Engineer: The target is an Asp23/Gls24 family envelope stress response protein from Rhodococcus.

Target sequence: MTTPAEPAELAAAAALQVPGVAELHGGAFGEVATYLPGRRVTGIRLGADTCAVHLVVEYPADLYAVAAAVRDRLRPLVGVPVDVTIEDLRTPSPDGEHPTSEVTQ

Starting nanobody, numbered sequentially along its chain: QVQLVESGGGLVRPGGSLRLSCAASGSISSFGSIGWYRQAPGKQRELVARITSVGITFYADSVKGRFTISRDNAKNAVYLQMNSLKPEDTAVYYCNAWTLDDSEKQYWGQGTQVTVSS

The predicted pose of the binder on its target:
Amino acid sequence: MTTPAEPAELAAAAALQVPGVAELHGGAFGEVATYLPGRRVTGIRLGADTCAVHLVVEYPADLYAVAAAVRDRLRPLVGVPVDVTIEDLRTPSPDGEHPTSEVTQ
Amino acid sequence: QVQLVESGGGLVRPGGSLRLSCAASGSISSFGSIGWYRQAPGKQRELVARITSVGITFYADSVKGRFTISRDNAKNAVYLQMNSLKPEDTAVYYCNAWTLDDSEKQYWGQGTQVTVSS
């Protein structure tokens, strides 16, 4: 059997495909990661008994629904409980603002 | 209610091979993963290998290239082929399974002894 992509890499790719996930988040100090030879997978910490996943989620979103979808998508890939943390929200770029009323003086 | 039963342990000389089997009382397709942990005297239990419901495998660095985990849904069993055995592989080997659903339940077998000695 050839060596497949590492499980943490598969998990990261799957998490990014869930609607509402903007990106993965490595924690305030980059502490949430899985280290592989010569590289790392940010936002996934895959342990023996749990898989931690840290996200940035699009705003507005149903945060519970996004987290649940990530857990469901990842559980069959990693085979252990998945603990999802949402670190931040990403807002869309603002469309043009309504002009303020003209001020006369 | 799920029971996991290991078999295939024993005494083997260094360089030898053993094949462990884990049989479940229910269908193994209901588990998110099945794997093997081991515990040597005075040490913490450690993951050896795990295979998920979709066939993704995990191995401890100390066993990569020597051990192979496989899953046979038709025979309702998970196997651990252990080649090139070393004295440091001596331990009790436990089958472990996590449920596929969100109950986060896990199950353990009773363990089977593997002894690698001259």
């Amino acid at each position: 059997m050839t060596t497949p992509a590492e499980p943490a890499e598969l998990a990261a790719a799957a998490a990014l495909q869930v609607p509402g996930v903007a990106e993965l988040h490595g924690g305030a100090f980059g502490e949430v990661a899985t280290y592989l030879p010569g590289r790392r997978v940010t936002g996934i910490r895959l342990g023996a008994d749990t898989c931690a996943v840290h996200l940035v989620v699009e705003y507005p979103a149903d945060l519970y629904a996004v987290a649940a979808a990530v857990r469901d998508r990842l559980r069959p890939l990693v085979g252990v409980p998945v603990d999802v943390t949402i670190e931040d929200l990403r807002t869309p770029s603002p469309d043009g603002e309504h002009p303020t009323s003209e001020v006369t003086q | 209610q799920v029971q996991l039963v290991e078999s295939g342990g024993g005494l083997v000389r260094p360089g030898g091979s053993l094949r462990l089997s884990c049989a479940a009382s229910g269908s193994i397709s209901s588990f998110g993963s099945i794997g093997w942990y081991r515990q040597a005297p005075g040490k913490q239990r450690e993951l050896v290998a795990r295979i998920t419901s979709v066939g993704i495998t995990f191995y401890a660095d100390s066993v990569k290239g020597r051990f192979t985990i496989s899953r046979d849904n038709a025979k309702n069993a998970v196997y651990l082929q252990m080649n090139s055995l070393k004295p440091e592989d001596t331990a009790v080997y436990y089958c472990n399974a996590w449920t596929l659903d969100d109950s986060e339940k896990q199950y353990w077998g009773q363990g089977t002894q593997v002894t690698v000695s001259s």

Analyst: Every structure and outcome here is a computed prediction, with no binding measurements behind it.

Engineer: What does T to L at position 52, in the binder's CDR2, do?

Analyst: By the model, that design is far less likely to bind. T52 hydrogen-bonds to the backbone of target P76 and rests against L77 and V78, whereas the mutant has no reliable placement. Leucine is larger and lacks a hydroxyl, so it probably sacrifices both the fit and the bond.

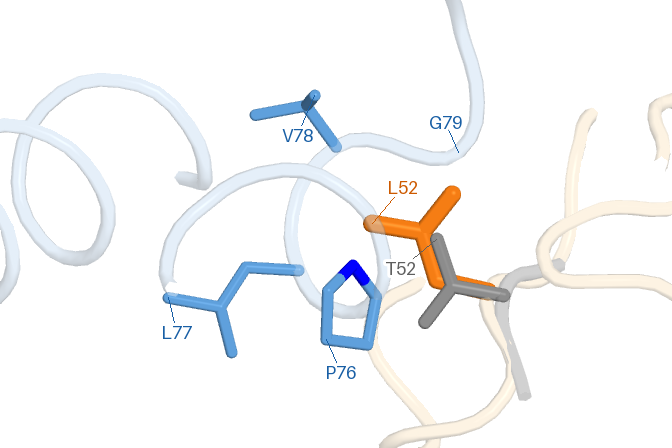
T to L at position 52, overlaid on the earlier pose near target P76 to G79, with the old side chain gray, the new one orange and the target blue. These views use one predicted model apiece and draw its polar contacts as dashes; the discussion ignores those that don't recur across predictions.

Engineer: And S to V at position 53, next door?

Analyst: This design is more likely to bind, the model says, and becomes the best design so far. Serine only grazes target P76, while valine sits against it. A compact nonpolar side chain plausibly suits the proline ring better.

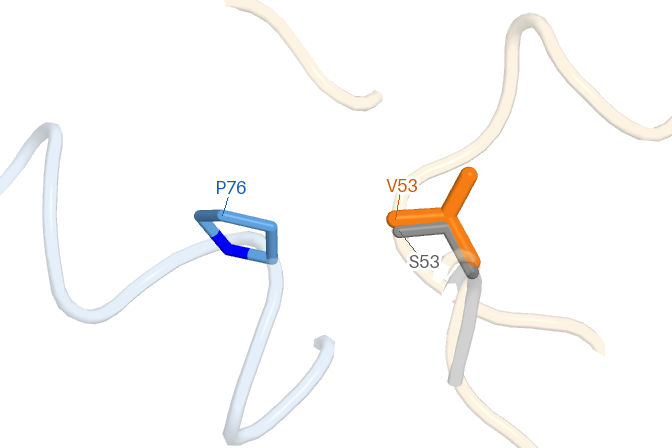
S to V at position 53, beside target P76.

Engineer: With V53 carried forward, what about E to M at position 104, in CDR3?

Analyst: The predicted chance of binding is about the same, so E104 stays. Glutamate touches target P81, and methionine reaches R75 and V80 as well, but the wider contact brings no clear gain.

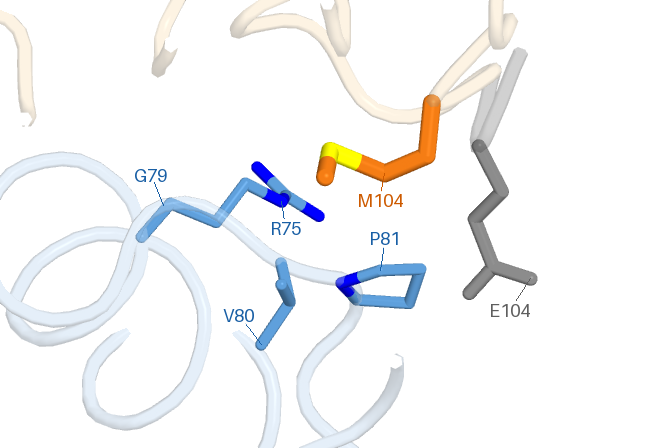
E to M at position 104, with target R75, G79, V80 and P81.

Engineer: Suppose CDR2 takes R to K at position 50, I to M at position 56 and F to Y at position 58.

Analyst: Binding becomes far less likely in the model, which cannot settle on a complex. R50 normally hydrogen-bonds to the backbone of target A48 and touches V80. I56 meets target P7, L10 and L77, and F58 meets P7, L46 and V78. The mutations look conservative, but any of them could be responsible.

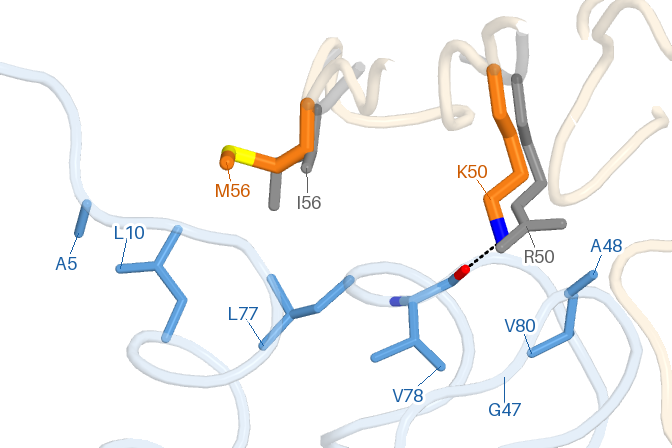
R to K at position 50 and I to M at position 56, near target L10, A48, L77 and V80.

Engineer: What about R to W at position 50, alone?

Analyst: It is far less likely to bind, by the model, and its position on the target is uncertain. Tryptophan's rigid rings probably cannot reproduce the way arginine reaches the backbone of target A48 while lying against V80.

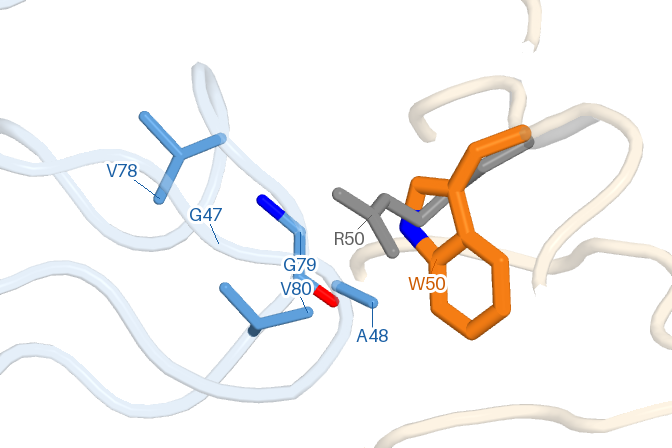
R to W at position 50, overlaid on the earlier pose near target A48 and V80.

Engineer: How does D to E at position 101, in CDR3, fare?

Analyst: The model rates it far less likely to bind and gives no dependable arrangement. D101 hydrogen-bonds to target R75 through its own backbone, which glutamate shares, and the charge is unchanged. The contacts don't explain so large a drop.

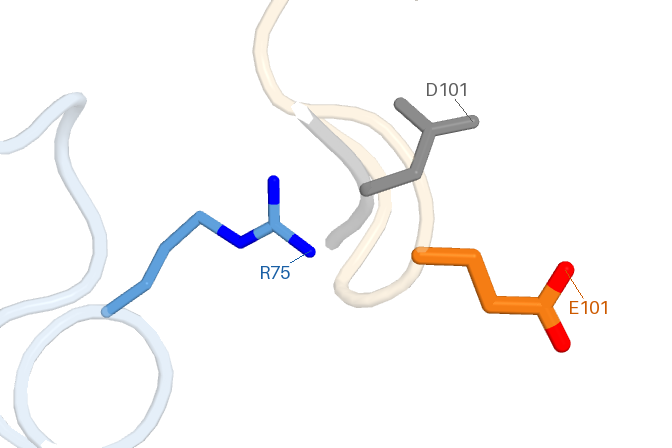
D to E at position 101, beside target R75.

Engineer: And L to M at position 100?

Analyst: That design is also far less likely to bind, as modelled. L100 lies against target P76, while the methionine version finds no convincing placement. Both are hydrophobic, so leucine's branched shape may matter here.

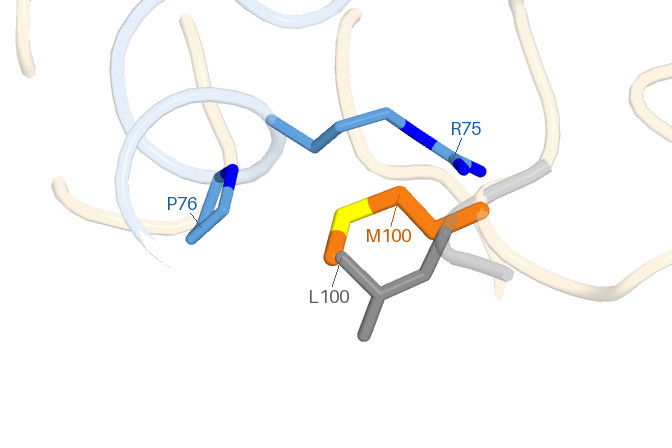
L to M at position 100, with target R75 and P76.

Engineer: What if it is L to Q at position 100?

Analyst: The prediction is less likely to bind than the best design so far. Glutamine gives up the contact with target P76 and only brushes R75. Binder T99 gains a backbone hydrogen bond to R75, which apparently does not compensate. Why methionine fares worse still is unclear.

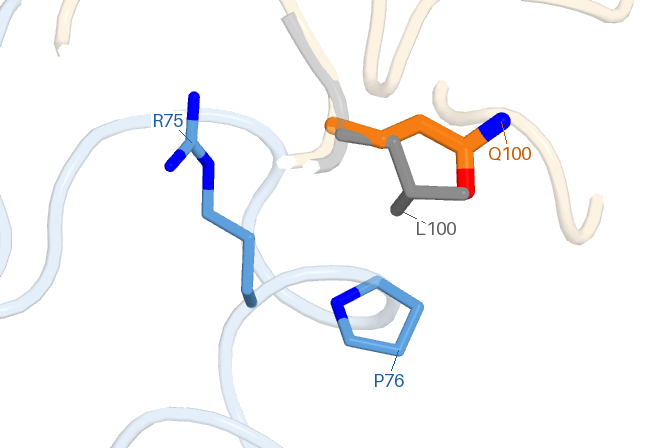
L to Q at position 100, with target R75 and P76.

Engineer: Take G to T at position 32 in CDR1, T to N at position 52 and L to F at position 100 together.

Analyst: The combination is far less likely to bind, by the model, with no trustworthy complex. G32 lightly touches target P76 and G79, T52 bonds to the P76 backbone, and L100 rests on that same proline. Enlarging them all may crowd it, though the effects cannot be separated.

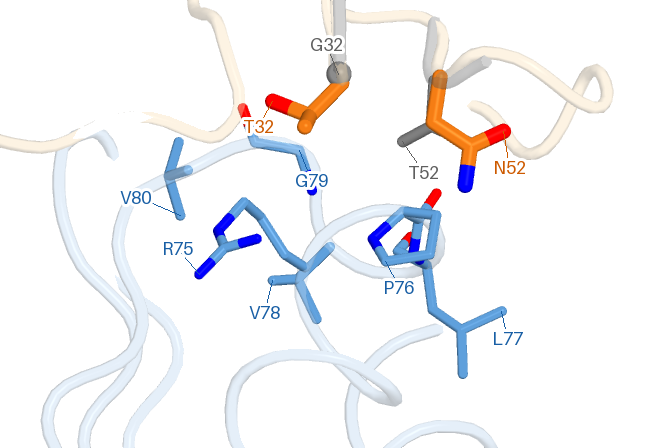
T to N at position 52 and G to T at position 32, overlaid on the earlier pose along target R75 to V80.

Engineer: What happens with D to F at position 101?

Analyst: In the model, it is less likely to bind. The backbone hydrogen bond from position 101 to target R75 goes, and one appears from binder T99. The ring only skims target D72 and R75, charged residues that probably offer it little.

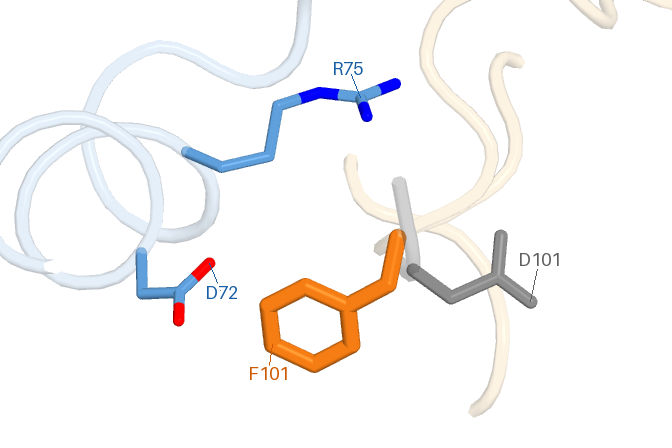
D to F at position 101, with target D72 and R75.

Engineer: And V to M at position 53?

Analyst: Methionine leaves the design less likely to bind, according to the model. It touches target P76 as valine does, and binder T99 gains a backbone hydrogen bond to R75. Those contacts don't account for the decline, though valine's compact shape may fit better.

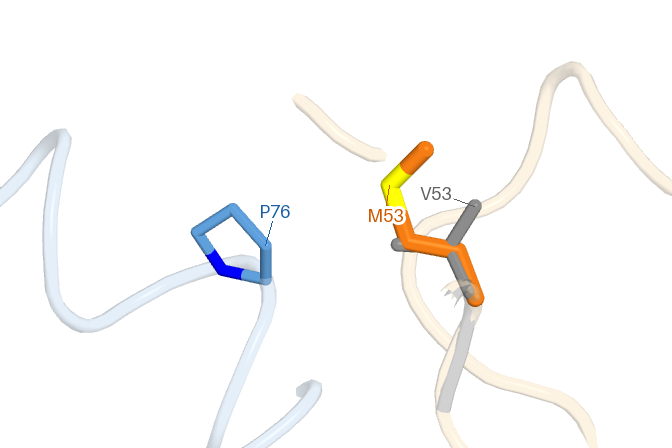
V to M at position 53, beside target P76.

Engineer: How about R to F at position 50?

Analyst: Far less likely to bind is the model's verdict, and no clear binding arrangement emerges. Phenylalanine cannot make arginine's hydrogen bond to the backbone of target A48. Taken with the tryptophan result, this suggests an aromatic ring is a poor substitute here.

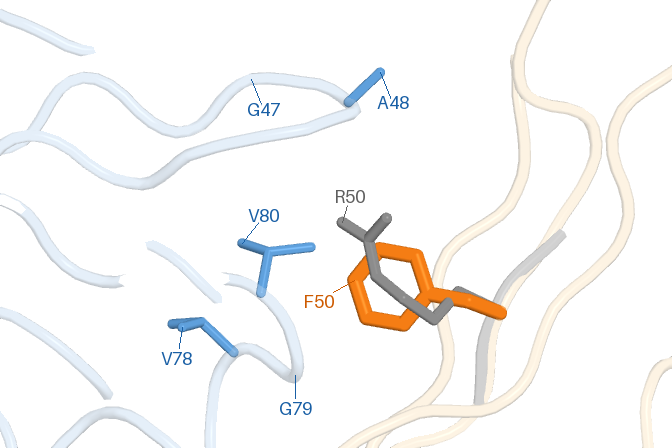
R to F at position 50, overlaid on the earlier pose near target A48 and V80.

Engineer: What does S to D at position 33, in CDR1, do?

Analyst: It makes the design far less likely to bind, by the model, and leaves its placement unresolved. S33 sits against target G79 and hydrogen-bonds to its backbone. Aspartate is larger, charged and normally unable to donate a hydrogen bond, so it probably suits this close approach poorly.

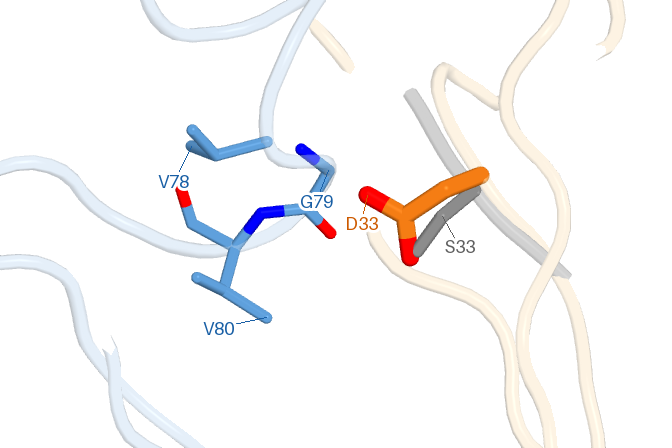
S to D at position 33, overlaid on the earlier pose near target V78, G79 and V80.

Engineer: Now consider G to V at position 32, W to R at position 98 and E to M at position 104.

Analyst: Together they are more likely to bind, by the model, and all carry forward as the best design so far. V32 settles against target G79, which glycine hardly reaches. In CDR3, R98 keeps tryptophan's contact with target P81 but drops D49 and V80, while M104 covers R75, V80 and P81. Binder L100 loses its contact with target P76. M104 alone makes no clear difference, so the gain presumably involves another mutation or the combination.

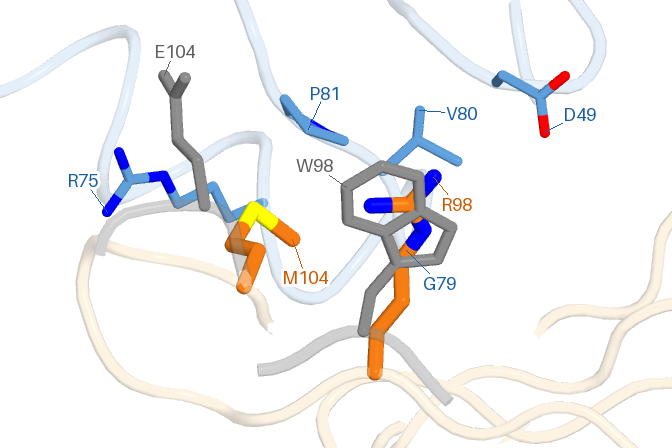
W to R at position 98 and E to M at position 104, with target D49, R75, V80 and P81.

Engineer: On that background, what about F to I at position 58?

Analyst: The model finds it more likely to bind, making it the best design so far. Here F58 touches target P7 and L46 but no longer V78. Isoleucine meets them all, and binder R50 regains contact with target V80. The smaller, branched side chain may nest better in this hydrophobic patch.

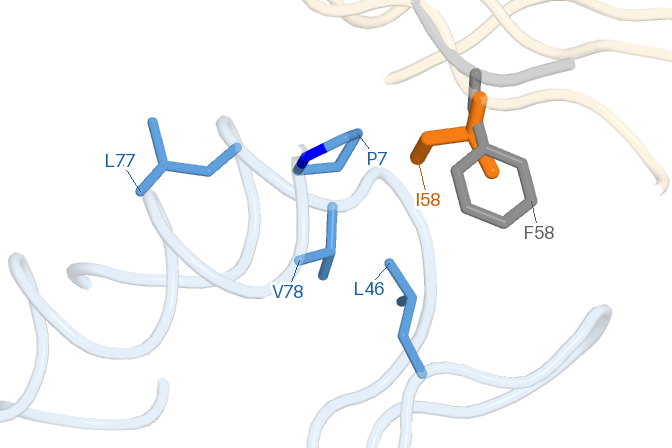
F to I at position 58, with target P7, L46, L77 and V78.

Engineer: Keeping I58, how does V to F at position 32 fare?

Analyst: That design is predicted to be far less likely to bind. V32 now lies against target R75 and G79, whereas the mutant cannot be placed with confidence. The ring is probably too bulky for that space.

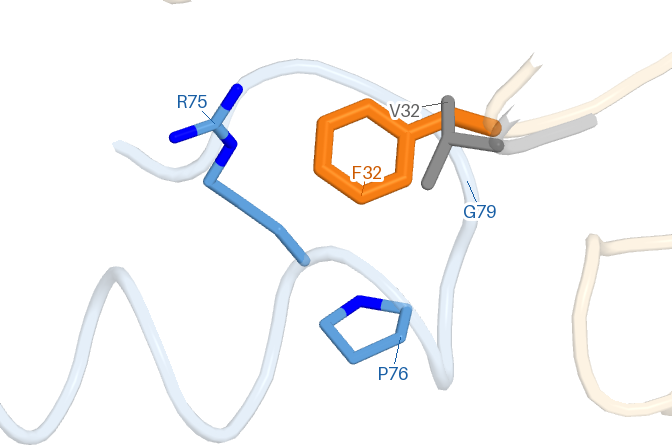
V to F at position 32, with target R75, P76 and G79.

Engineer: And S to A at position 33, R to Y at position 98 and D to A at position 101?

Analyst: By the model, these leave it far less likely to bind, without a well-defined complex. Alanine lacks the hydroxyl that lets S33 bond to the backbone of target G79, a plausible cause. But R98, now against target V80 and P81, changes too, as does D101, which by now has no persistent target contact. None can be singled out.

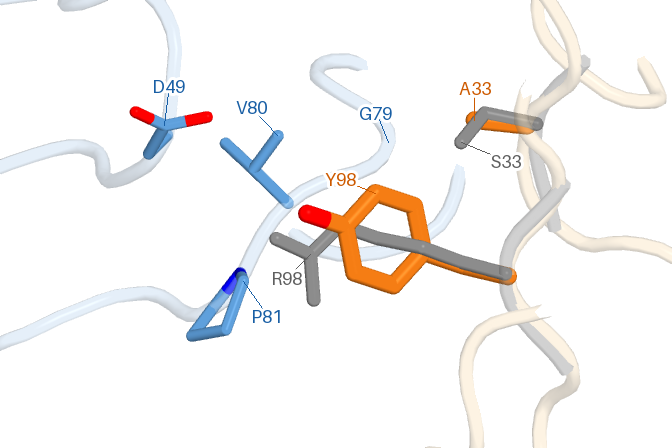
R to Y at position 98 and S to A at position 33, overlaid on the earlier pose near target D49, G79, V80 and P81.

Engineer: What about V to Y at position 32, T to W at position 52 and I to L at position 56?

Analyst: This design comes out far less likely to bind in the model, with no reliable orientation. Large rings replace V32, beside target R75 and G79, and T52, which bonds to the P76 backbone. Crowding would agree with the single mutations at those positions. The effect of L56, where isoleucine meets target P7, L10 and L77, stays unknown.

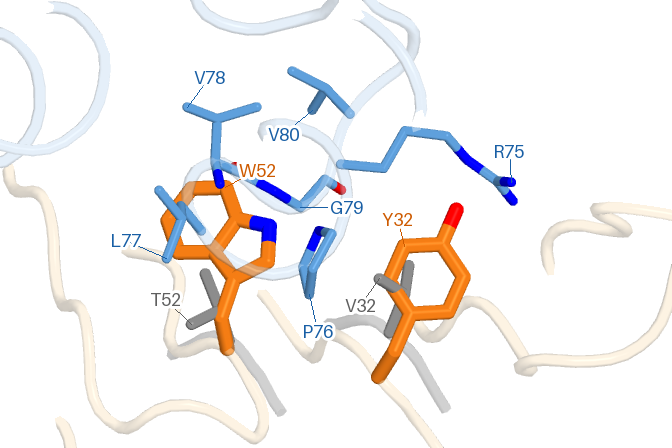
T to W at position 52 and V to Y at position 32, overlaid on the earlier pose along target R75 to V80.

Engineer: Which design is best overall?

Analyst: The one with G to V at position 32, S to V at position 53, F to I at position 58, W to R at position 98 and E to M at position 104. By the model, it is far more likely to bind than the start, and its interface is confidently predicted.

Final sequence: QVQLVESGGGLVRPGGSLRLSCAASGSISSFVSIGWYRQAPGKQRELVARITVVGITIYADSVKGRFTISRDNAKNAVYLQMNSLKPEDTAVYYCNARTLDDSMKQYWGQGTQVTVSS

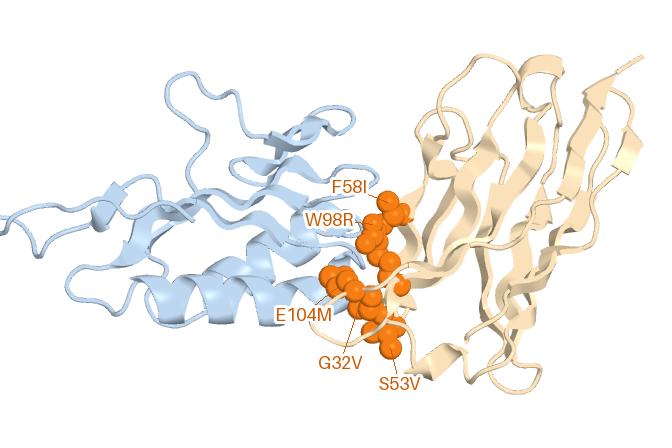
The whole final complex, with the target pale blue, the binder pale orange and side chains that differ from the start as orange spheres.

Engineer: So what does this target want from a binder?

Analyst: The predictions favor hydrogen bonds to its exposed backbone: small hydroxyl side chains at binder positions 33 and 52 for target G79 and P76, and arginine at 50 for A48. Around these they favor compact hydrophobic residues. Binder V53 and V54 meet target P76 at the end of a helix, I56 and I58 cover the patch of P7, L10, L46, L77 and V78, and V32 lies by R75 and G79. Binder R98 and M104 cover target V80 and P81, though their separate value is unproven.

The binder's framework contributes too, with Y37 bonding to target A48 and D49, L47 touching A48, and K64 forming a salt bridge with E6. Binder D102 pairs with target R75 but sits near the like charge of D72. None of those binder positions is tested by mutation.

The predictions argue against aromatic rings at binder positions 32 and 50, leucine at 52, aspartate at 33 and methionine at 53. They also favor leaving L100 and D101 alone, since even conservative mutations there make binding far less likely in the model.